Side-chain changes at an antibody interface with a helix-turn-helix-domain protein

The target is a helix-turn-helix-domain containing protein from sordariomyceta, and the sequence shown may be one domain of it.

Target sequence: MSSITVYDAVIPLFINGLKTFDHILSKAEEYAKANNIDANTYPEARLVEDQLPLTFQVQNATKTVKTNVGRLTGVELEPFENKEKTIEDLHKRIEEALDLLSKVDAATVNAKADDQVDLPIFGGKTLKVSAKEAALSHGVPNFFFHLNAGYAILRSKGVPVGKADYLGSFLNH

Starting antibody Fv, with numbering sequential along each chain: VH: QVQLVQSGAEVKKPGASVKVSCKAFGYTFTDYNLHWVRQAPGQGLEWVGWIDISDGDTKYAQKFQGRVTMTRDTSISTAYMELSRLRSDDTAVYYCARLRDIQGEPFLDVWGQGTMVTVSS VL: DIQMTQSPSSVSASVGDRVTIACRASQDTGGYVNWYQQRPGKAPQLLIYADWFLKSGVPSRFSGSGSGTDFTLTINSLQPEDFATYYCQQDHKGILTFGGGTKLEIK

Modelled complex:
């Protein structure tokens, strides 16, 4: 086995994580239909009053993907607009991010992995780090933080999602 | 109950310094950054800077760089803002406000009552 | 630094009216905007965070939206307690920028 590249460590995780997010949103729609629930109550759902809702979790997860693709490819990408209100809107945003990821060239990513980028961190501070360091130390963890928050919100509403729904995209790689 | 209580009004002459305090109640002081925002009479809100209560790190608006110092004393849950070489256009109400940042999108959720600083000869 | 341009600077309205306040960022950061209400003689208070999420206890007649560089605050069926000054605000890389404010006055 050759060494694992930066592309291998980052891009497939984003792809499979977004496929999971899309899948659990679909499971929420199925559950809502089966139980006479308006599925468009889920975008505003949150675990606790002062947490940001499901819409924000999808928005931040996909923003994290786009930001790190920009760093890893050296391309200045236009930010997403944060205007989603329905589950259909959330699916479309995830599909846009998956389309972006499908076009990422592994040779480009691996060639740019050591390029220096700005990484804004909590508290208004900014680090100067390599593109790979930004992706591995912040991007991937942050992405899964919001994917997990989205999963937990849906589960808290009774949507029957579990580890099989979560890990399926990763294991069928 | 989460609350920020500031020191009382100050009257200063040009060239002097002022130190405003902001005491926190009802939450873990070191878990949140504090921001300072001022408002001149009849004017809008102007950001002065922030302090990270946990480690004392600071960031100041360019306009105030070199004249403002923000500190804290974690033993008494109190933050301070000191503004030096005061000018008449520093006359304003100075607010402290707690930054809440639970998922990467921060906002100022709790404000102190404000401290009027008047600079006049 | 981001500049936040807020309009109008003042608006006169009657109880029961619908009012919309606009805020524009000088560049699109992909970020969200917060809204604060300041009643005369009082400290500002958080009203809306992350474009459209109401702080606990804020009435549902308040709403926000945002797209790109353009953000709005809407008040439906204005009440007497809503006559105040409203500020938008953005955080970009730890630097906070406020809009110039919109004073909402009784007609």
């Amino acid at each position: 086995m050759s060494s694992i590249t930066v592309y291998d460590a980052v891009i497939p995780l984003f792809i499979n994580g977004l496929k999971t997010f899309d899948h659990i949103l679909s499971k929420a729609e199925e559950y809502a239909k089966a139980n006479n629930i308006d599925a468009n109550t889920y975008p505003e759902a949150r675990l606790v009053e002062d947490q940001l809702p499901l819409t924000f979790q999808v928005q931040n997860a996909t923003k994290t993907v786009k930001t790190n693709v920009g760093r890893l490819t050296g391309v200045e990408l236009e930010p997403f607009e944060n205007k989603e209100k329905t589950i259909e809107d959330l699916h479309k945003r995830i599909e846009e991010a998956l389309d972006l990821l499908s076009k990422v060239d592994a040779a480009t990513v691996n060639a740019k992995a050591d390029d220096q980028v700005d990484l804004p961190i909590f508290g208004g501070k900014t680090l100067k780090v390599s593109a790979k360091e930004a992706a591995l130390s912040h991007g991937v963890p942050n992405f899964f933080f919001h994917l997990n928050a989205g999963y937990a919100i849906l589960r808290s509403k009774g949507v029957p999602v579990g580890k099989a729904d979560y890990l399926g995209s990763f294991l069928n790689h | 109950q989460v609350q920020l209580v500031q020191s009382g009004a100050e009257v200063k002459k040009p060239g002097a310094s002022v130190k405003v305090s902001c005491k926190a109640f009802g939450y873990t002081f070191t878990d949140y950054n504090l921001h300072w925002v001022r408002q001149a009479p009849g004017q809008g809100l102007e950001w002065v800077g922030w302090i990270d209560i946990s480690d004392g790190d600071t960031k100041y608006a360019q306009k105030f760089q070199g004249r403002v110092t923000m500190t804290r004393d974690t033993s008494i849950s109190t933050a301070y803002m000191e503004l030096s070489r005061l000018r008449s256009d520093d006359t304003a109400v100075y607010y402290c406000a707690r930054l809440r940042d639970i998922q990467g999108e921060p906002f100022l959720d709790v404000w102190g009552q404000g401290t009027m600083v008047t600079v006049s000869s | 630094d981001i500049q936040m341009t807020q309009s109008p600077s003042s608006v006169s309205a009657s109880v029961g009216d619908r009012v919309t306040i606009a805020c524009r960022a000088s560049q699109d950061t992909g970020g969200y905007v917060n809204w604060y209400q300041q009643r005369p003689g009082k400290a500002p208070q958080l009203l809306i965070y992350a474009d459209w999420f109401l702080k606990s206890g804020v009435p549902s007649r308040f709403s926000g939206s945002g797209s790109g560089t353009d953000f709005t605050l809407t008040i439906n069926s204005l009440q007497p307690e809503d006559f105040a000054t409203y500020y938008c605000q953005q955080d970009h890389k730890g630097i906070l920028t406020f809009g110039g404010g919109t004073k909402l006055e009784i007609k």

All structures and binding changes described here are computed predictions, not measurements.

The first candidate changes light-chain Asp28 to Trp in CDR-L1, where the aspartate lies close to the like charge of target Glu78. The predicted effect on binding is favorable, and this design becomes the baseline, the best so far on which further changes are made. The tryptophan rests against target Glu78, Pro79 and Glu81. The gain probably comes from removing a repulsion and adding a broad ring that can cover proline and the carbon stems of the glutamates.

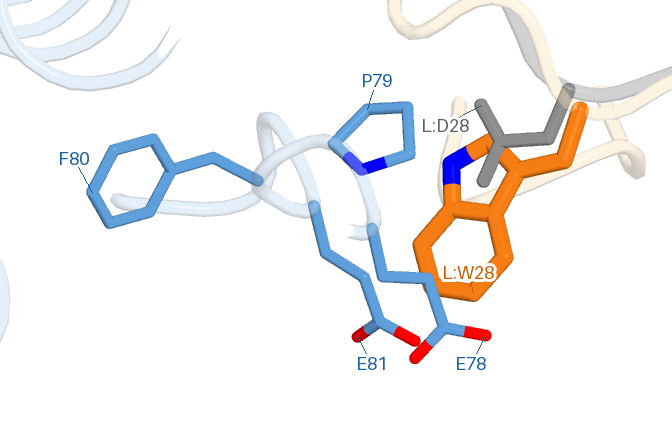
Light-chain Asp28 to Trp, with the old side chain in gray, the new one in orange, and target Glu78, Pro79, Phe80 and Glu81 in blue. The close-ups each come from a single predicted structure, whose polar contacts are dashed; a bond that most other predictions lack is treated as absent in the text.

Heavy-chain Arg100 to His alters a CDR-H3 residue that forms a salt bridge with target Asp50. When the change is modeled, the complex is destabilized, and the baseline stands. Histidine only grazes Asp50, and nearby heavy-chain Ile102 loses its packing against target Asp50, Gln51 and Leu52. A shorter, mostly neutral side chain seems unable to replace an ion pair that may also steady the loop.

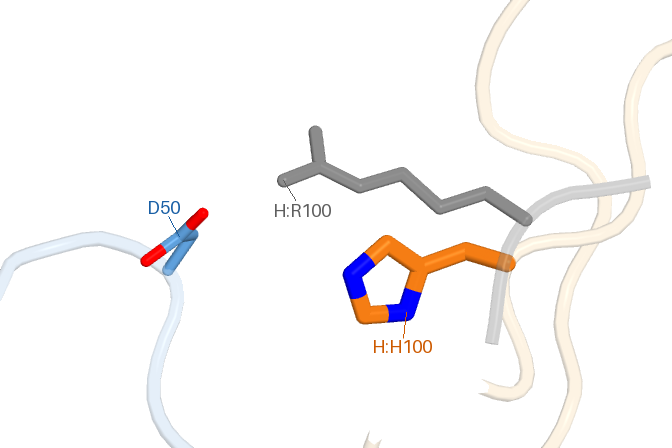
Heavy-chain Arg100 to His, shown with target Asp50.

Light-chain Asp51 to Thr falls in CDR-L2, at a residue with no lasting contact with the target. Predicted affinity stays about where it was, and the change is not kept. Threonine is no more engaged than aspartate, which would explain why removing this charge matters little.

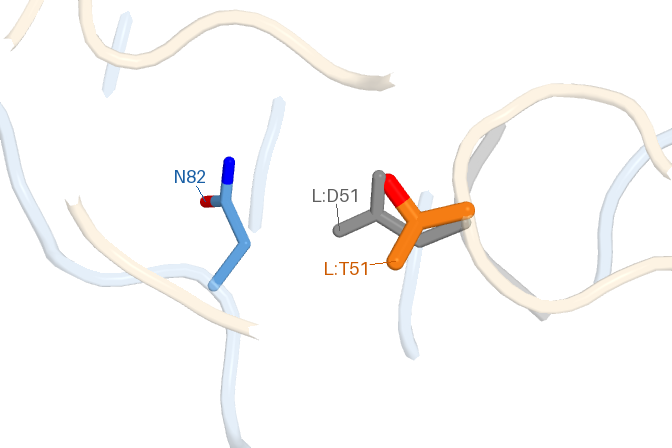
Light-chain Asp51 to Thr, shown with target Asn82.

In CDR-H1, heavy-chain Asn33 to Arg replaces a residue that hydrogen-bonds to the backbone of target Gly123. The complex is predicted to form far less readily, so asparagine stays. No reliable bound arrangement emerges from which to read new contacts. One possibility is that a long, charged side chain cannot fit where a compact amide meets the target's main chain.

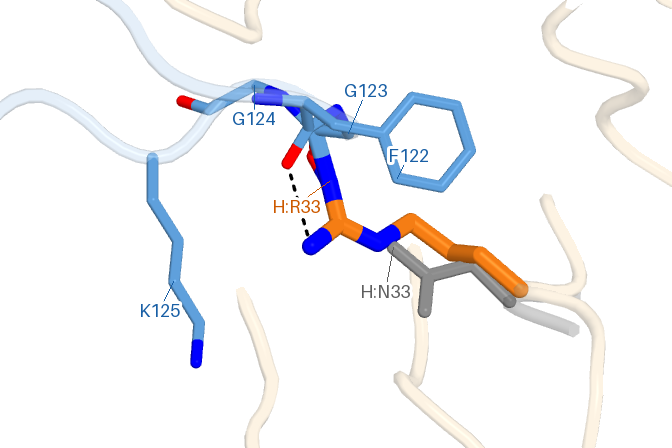
Heavy-chain Asn33 to Arg, shown with target Phe122, Gly123, Gly124 and Lys125.

The next candidate changes light-chain Gly30 to Tyr in CDR-L1, where the glycine backbone hydrogen-bonds to target Asn82. The computed effect on binding is unfavorable, and glycine is retained. The tyrosine lies against target Lys63 and Pro79, bonds to the backbone of target Leu77, and bonds through its own backbone to Lys63. Other contacts appear too, but light-chain Trp28 leaves target Glu81 and light-chain Tyr32 loses its hydrogen bond to target Gln59. The added bulk may shift the loop at a cost that the new contacts do not repay.

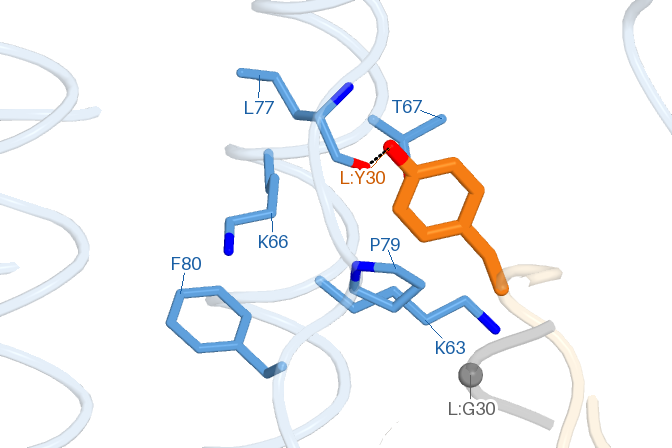
Light-chain Gly30 to Tyr, shown with target residues including Lys63, Leu77 and Pro79.

Heavy-chain Gln103 to Pro is a change in CDR-H3. The glutamine hydrogen-bonds to target Gln51, Gln57 and the Leu52 backbone, and fits against Gln51 and Phe145. The modeled complex is strongly destabilized, and the baseline is unchanged. The binder's placement becomes too uncertain to assign contacts. Proline has no side-chain amide and restricts the backbone, so both lost hydrogen bonds and an altered loop are plausible causes.

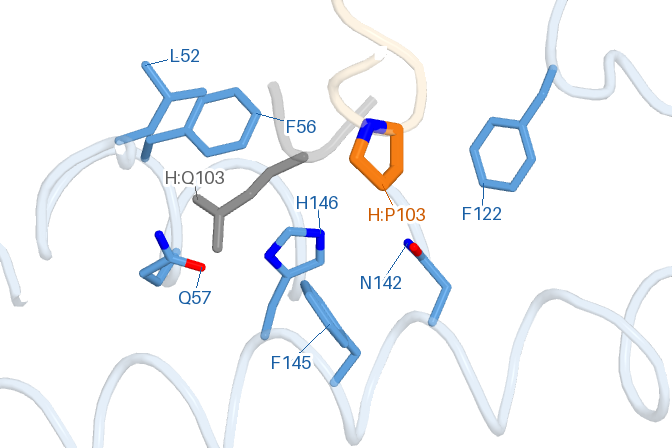
Heavy-chain Gln103 to Pro, shown with target residues including Leu52, Gln57 and Phe145.

Light-chain Trp52 to Arg replaces a CDR-L2 ring that lies against target Thr55 and Gln59. Predicted affinity rises, and Arg52 joins Trp28 in the baseline light chain. The arginine forms a salt bridge with target Glu44. Elsewhere, heavy-chain Gln103 gains contact with target Phe56 and light-chain Tyr32 bonds to target Asn60, while heavy-chain Asp57 loses its salt bridge to target Lys125. Pairing with the acidic residue appears to be worth more here than the ring's packing.

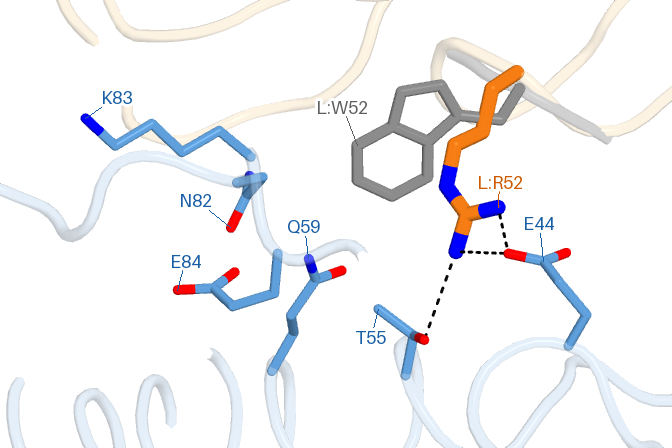
Light-chain Trp52 to Arg, shown with target residues including Glu44, Thr55 and Gln59.

In CDR-H3, heavy-chain Ile102 to Asn alters a side chain that touches target Asp50 and Leu52. The complex is expected to form about as readily, and isoleucine remains. Asparagine keeps the Leu52 contact and hydrogen-bonds to the Asp50 backbone, while bonds from heavy-chain Gln103 to target Gln51 and from light-chain Ser56 to target Glu49 disappear. A polar residue of similar size seems to fit, with gains and losses roughly canceling.

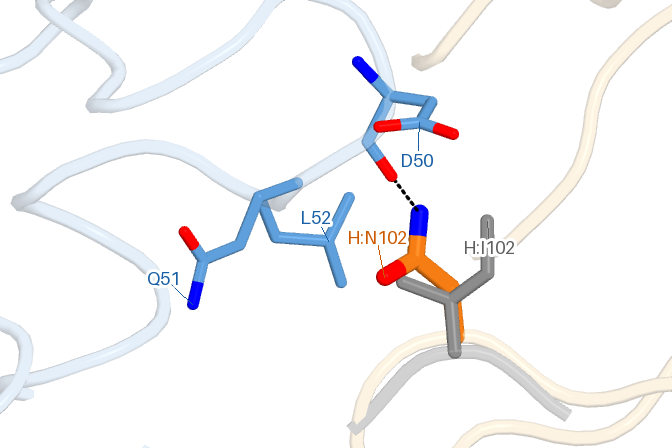
Heavy-chain Ile102 to Asn, shown with target Asp50, Gln51 and Leu52.

Heavy-chain Ile102 to Arg starts from the same contacts with target Asp50 and Leu52. Its predicted effect on binding is strongly unfavorable, and it is set aside. Arginine makes a salt bridge with Asp50 but gives up Leu52. Since isoleucine and asparagine both touch that leucine, a close fit there probably matters more than another charge beside an aspartate already paired with heavy-chain Arg100.

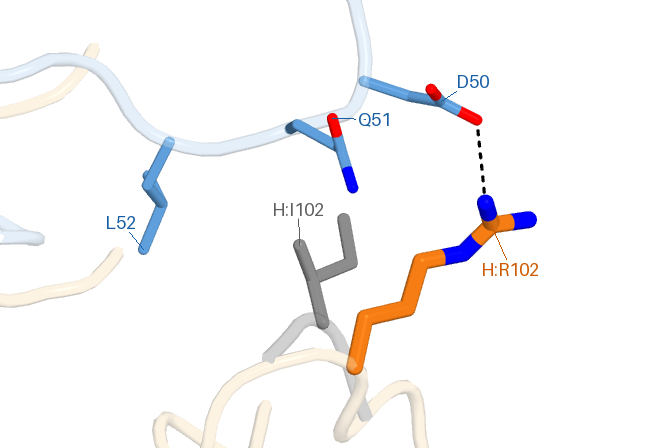
Heavy-chain Ile102 to Arg, shown with target Asp50, Gln51 and Leu52.

Light-chain Tyr32 to Asn replaces a CDR-L1 residue that rests on target Phe56 and Asn82 and hydrogen-bonds to Gln59 and Asn60. In the model, the stability of the complex is essentially unaffected, and the baseline keeps tyrosine. Asparagine has no persistent target contact, and light-chain Gly30 loses its bond to Asn82. Salt bridges appear, however, between heavy-chain Asp57 and target Lys125 and between light-chain Lys93 and target Asp118. These may compensate, or the tyrosine may contribute less than its contacts suggest.

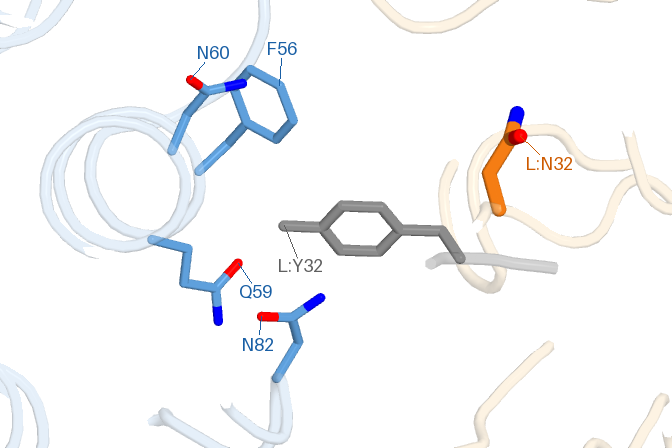
Light-chain Tyr32 to Asn, shown with target Phe56, Gln59, Asn60 and Asn82.

The next candidate changes heavy-chain Asp52 to Lys in CDR-H2, where the aspartate sits against target Lys125 in a salt bridge. Computed affinity falls sharply, so aspartate stays. The new lysine finds no steady partner. Heavy-chain Asp55 also loses its bridge to Lys125, although heavy-chain Asp57 gains one, and heavy-chain Asn33 loses its bond to target Gly123. A positive charge likely disrupts the acidic cluster that receives the target's lysine.

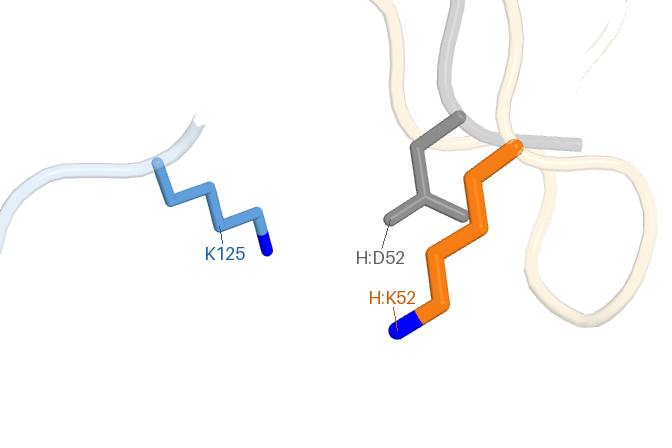
Heavy-chain Asp52 to Lys, shown with target Lys125.

Heavy-chain Arg100 to Tyr returns to the CDR-H3 residue that pairs with target Asp50. The complex is predicted to form less readily, and arginine is kept. Tyrosine touches and hydrogen-bonds to Asp50, but heavy-chain Ile102 comes away from Asp50 and Leu52. A new salt bridge from heavy-chain Glu105 to target Lys63 does not make up the difference. As with histidine, the likely cost is the lost ion pair together with the neighboring packing.

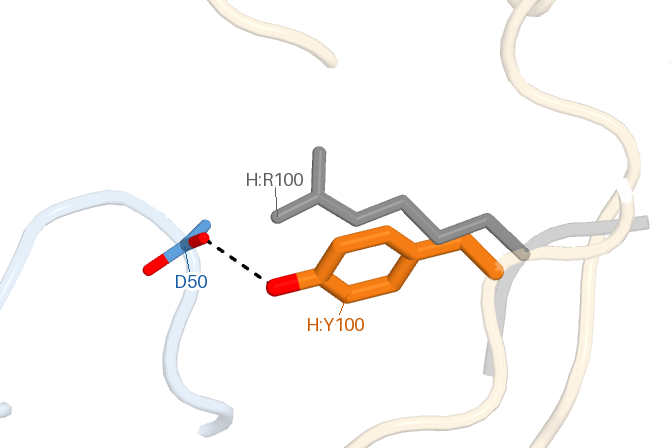
Heavy-chain Arg100 to Tyr, shown with target Asp50.

In CDR-L3, light-chain Gly94 to Leu adds a side chain where the binder only brushes target Gly124. The modeled effect on binding is unfavorable, and the baseline holds. Leucine covers target Gly123 and Gly124, but heavy-chain Trp50 and Asp52 lose their packing against target Lys125. The extra bulk may nudge this segment of the target out of its seat on the heavy chain.

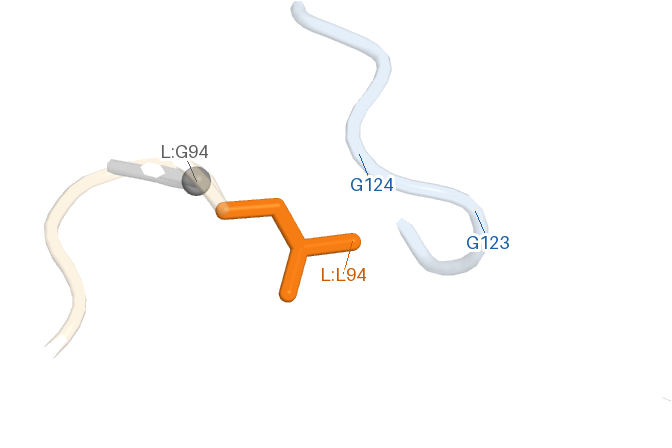
Light-chain Gly94 to Leu, shown with target Gly123 and Gly124.

Heavy-chain Ile102 to Pro again replaces the CDR-H3 side chain lying against target Asp50 and Leu52. The modeled complex is greatly destabilized, and the change is dropped. Proline makes no lasting contact, and adjacent heavy-chain Gln103 loses its bonds to target Gln51 and the Leu52 backbone, along with its contact with Phe145. The Leu52 packing is lost, as it is with arginine, and the constrained backbone probably misplaces the glutamine as well.

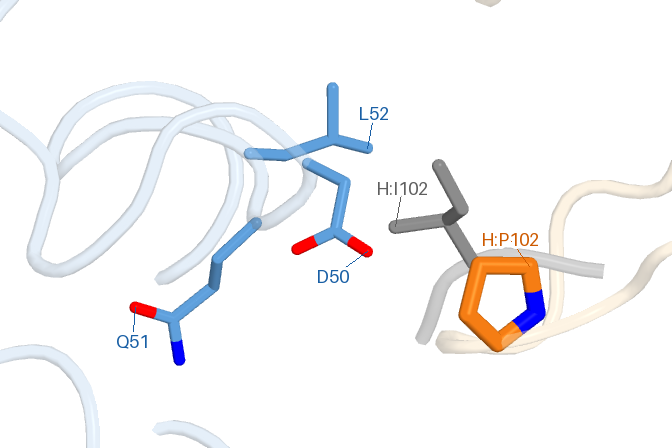
Heavy-chain Ile102 to Pro, shown with target Asp50, Gln51 and Leu52.

Heavy-chain Asn33 to Ser shortens the CDR-H1 residue bonded to the backbone of target Gly123. Predicted affinity falls, and asparagine remains. Serine does not engage the target consistently, and heavy-chain Ile102 loses contact with target Leu52. Taken with the arginine result, this suggests that asparagine has a suitable length for the backbone hydrogen bond.

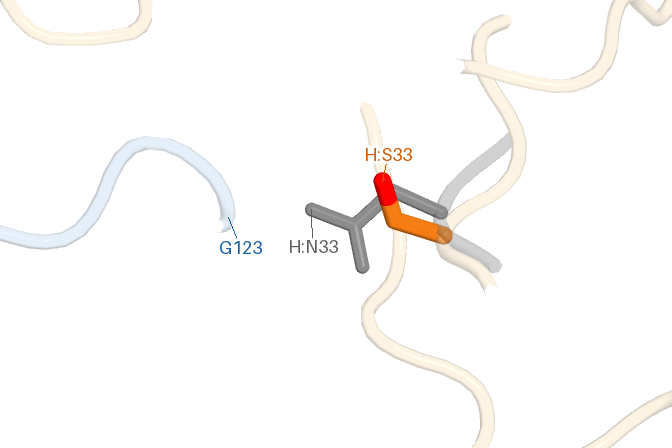
Heavy-chain Asn33 to Ser, shown with target Gly123.

Light-chain Phe53 to Ile replaces a CDR-L2 ring resting on target Leu52 and Pro53. The complex is expected to form more readily, and the change enters the baseline. Isoleucine lies against target Pro53 and Phe56, while heavy-chain Gln103 picks up contact with Leu52. The smaller, branched side chain may fit this hydrophobic patch better and leave room for CDR-H3.

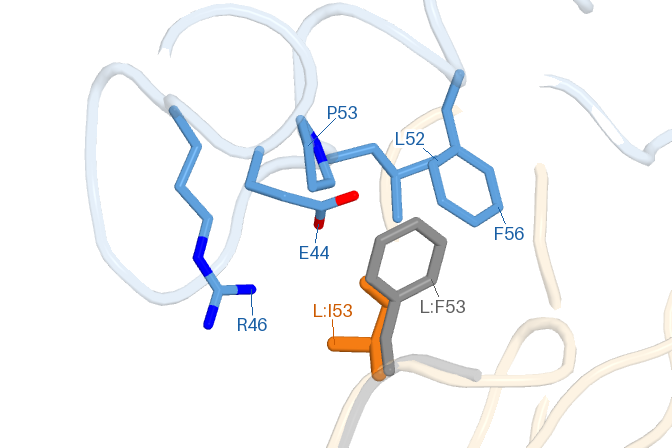
Light-chain Phe53 to Ile, shown with target residues including Leu52, Pro53 and Phe56.

Light-chain Arg52 to Tyr alters the adjacent CDR-L2 residue, which in this baseline pairs with target Glu44 and touches Phe56. The predicted effect on binding is unfavorable, so arginine stays. Tyrosine contacts target Pro53 instead. Both aromatic residues examined here lack the Glu44 salt bridge and fare worse than arginine, which points to charge pairing as the advantage.

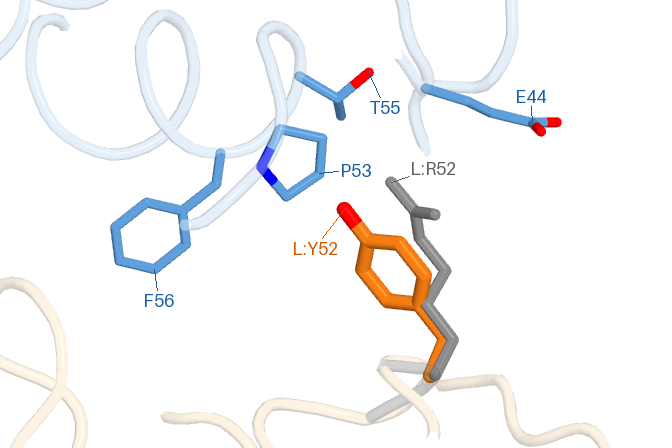
Light-chain Arg52 to Tyr, shown with target Glu44, Pro53, Thr55 and Phe56.

The best design overall carries light-chain Asp28 to Trp, Trp52 to Arg and Phe53 to Ile, with the heavy chain unchanged. It is predicted to bind far better than the starting design, and its interface is modeled with confidence.

Final sequence: VH: QVQLVQSGAEVKKPGASVKVSCKAFGYTFTDYNLHWVRQAPGQGLEWVGWIDISDGDTKYAQKFQGRVTMTRDTSISTAYMELSRLRSDDTAVYYCARLRDIQGEPFLDVWGQGTMVTVSS VL: DIQMTQSPSSVSASVGDRVTIACRASQWTGGYVNWYQQRPGKAPQLLIYADRILKSGVPSRFSGSGSGTDFTLTINSLQPEDFATYYCQQDHKGILTFGGGTKLEIK

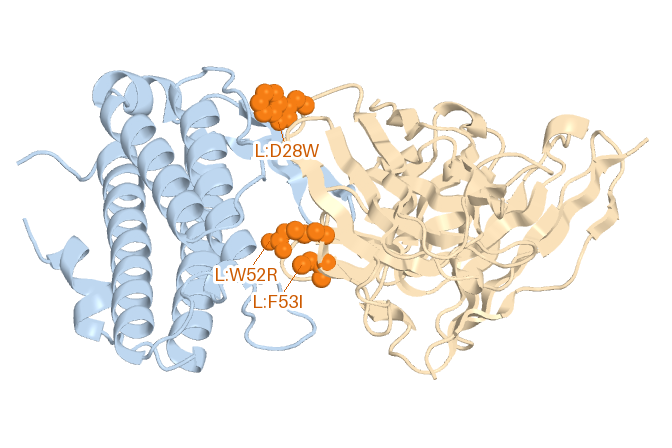
The whole final complex, with the target in pale blue, the binder in pale orange, and the side chains that differ from the start as orange spheres.

Against this target, the predictions favor keeping the heavy chain's polar contacts. Heavy-chain Asp52, alongside Asp55, Asp57 and Trp50, receives target Lys125, while heavy-chain Asn33 bonds to the target's Gly123 backbone. In CDR-H3 they favor Arg100 for target Asp50, a medium-sized residue such as Ile or Asn at position 102 against target Leu52, and Gln103 for hydrogen bonds to target Gln57 and the Leu52 backbone.

On the light chain, they favor a broad, uncharged ring at position 28 beside target Glu78 and Pro79, arginine at 52 for target Glu44, and a branched hydrophobic residue at 53 against target Pro53 and Phe56. Light-chain positions 32 and 51 tolerate the changes examined. The predictions disfavor proline at heavy-chain 102 or 103, positive side chains at heavy-chain 33, 52 or 102, and bulk in place of light-chain Gly30 or Gly94, where new contacts come at the expense of existing ones.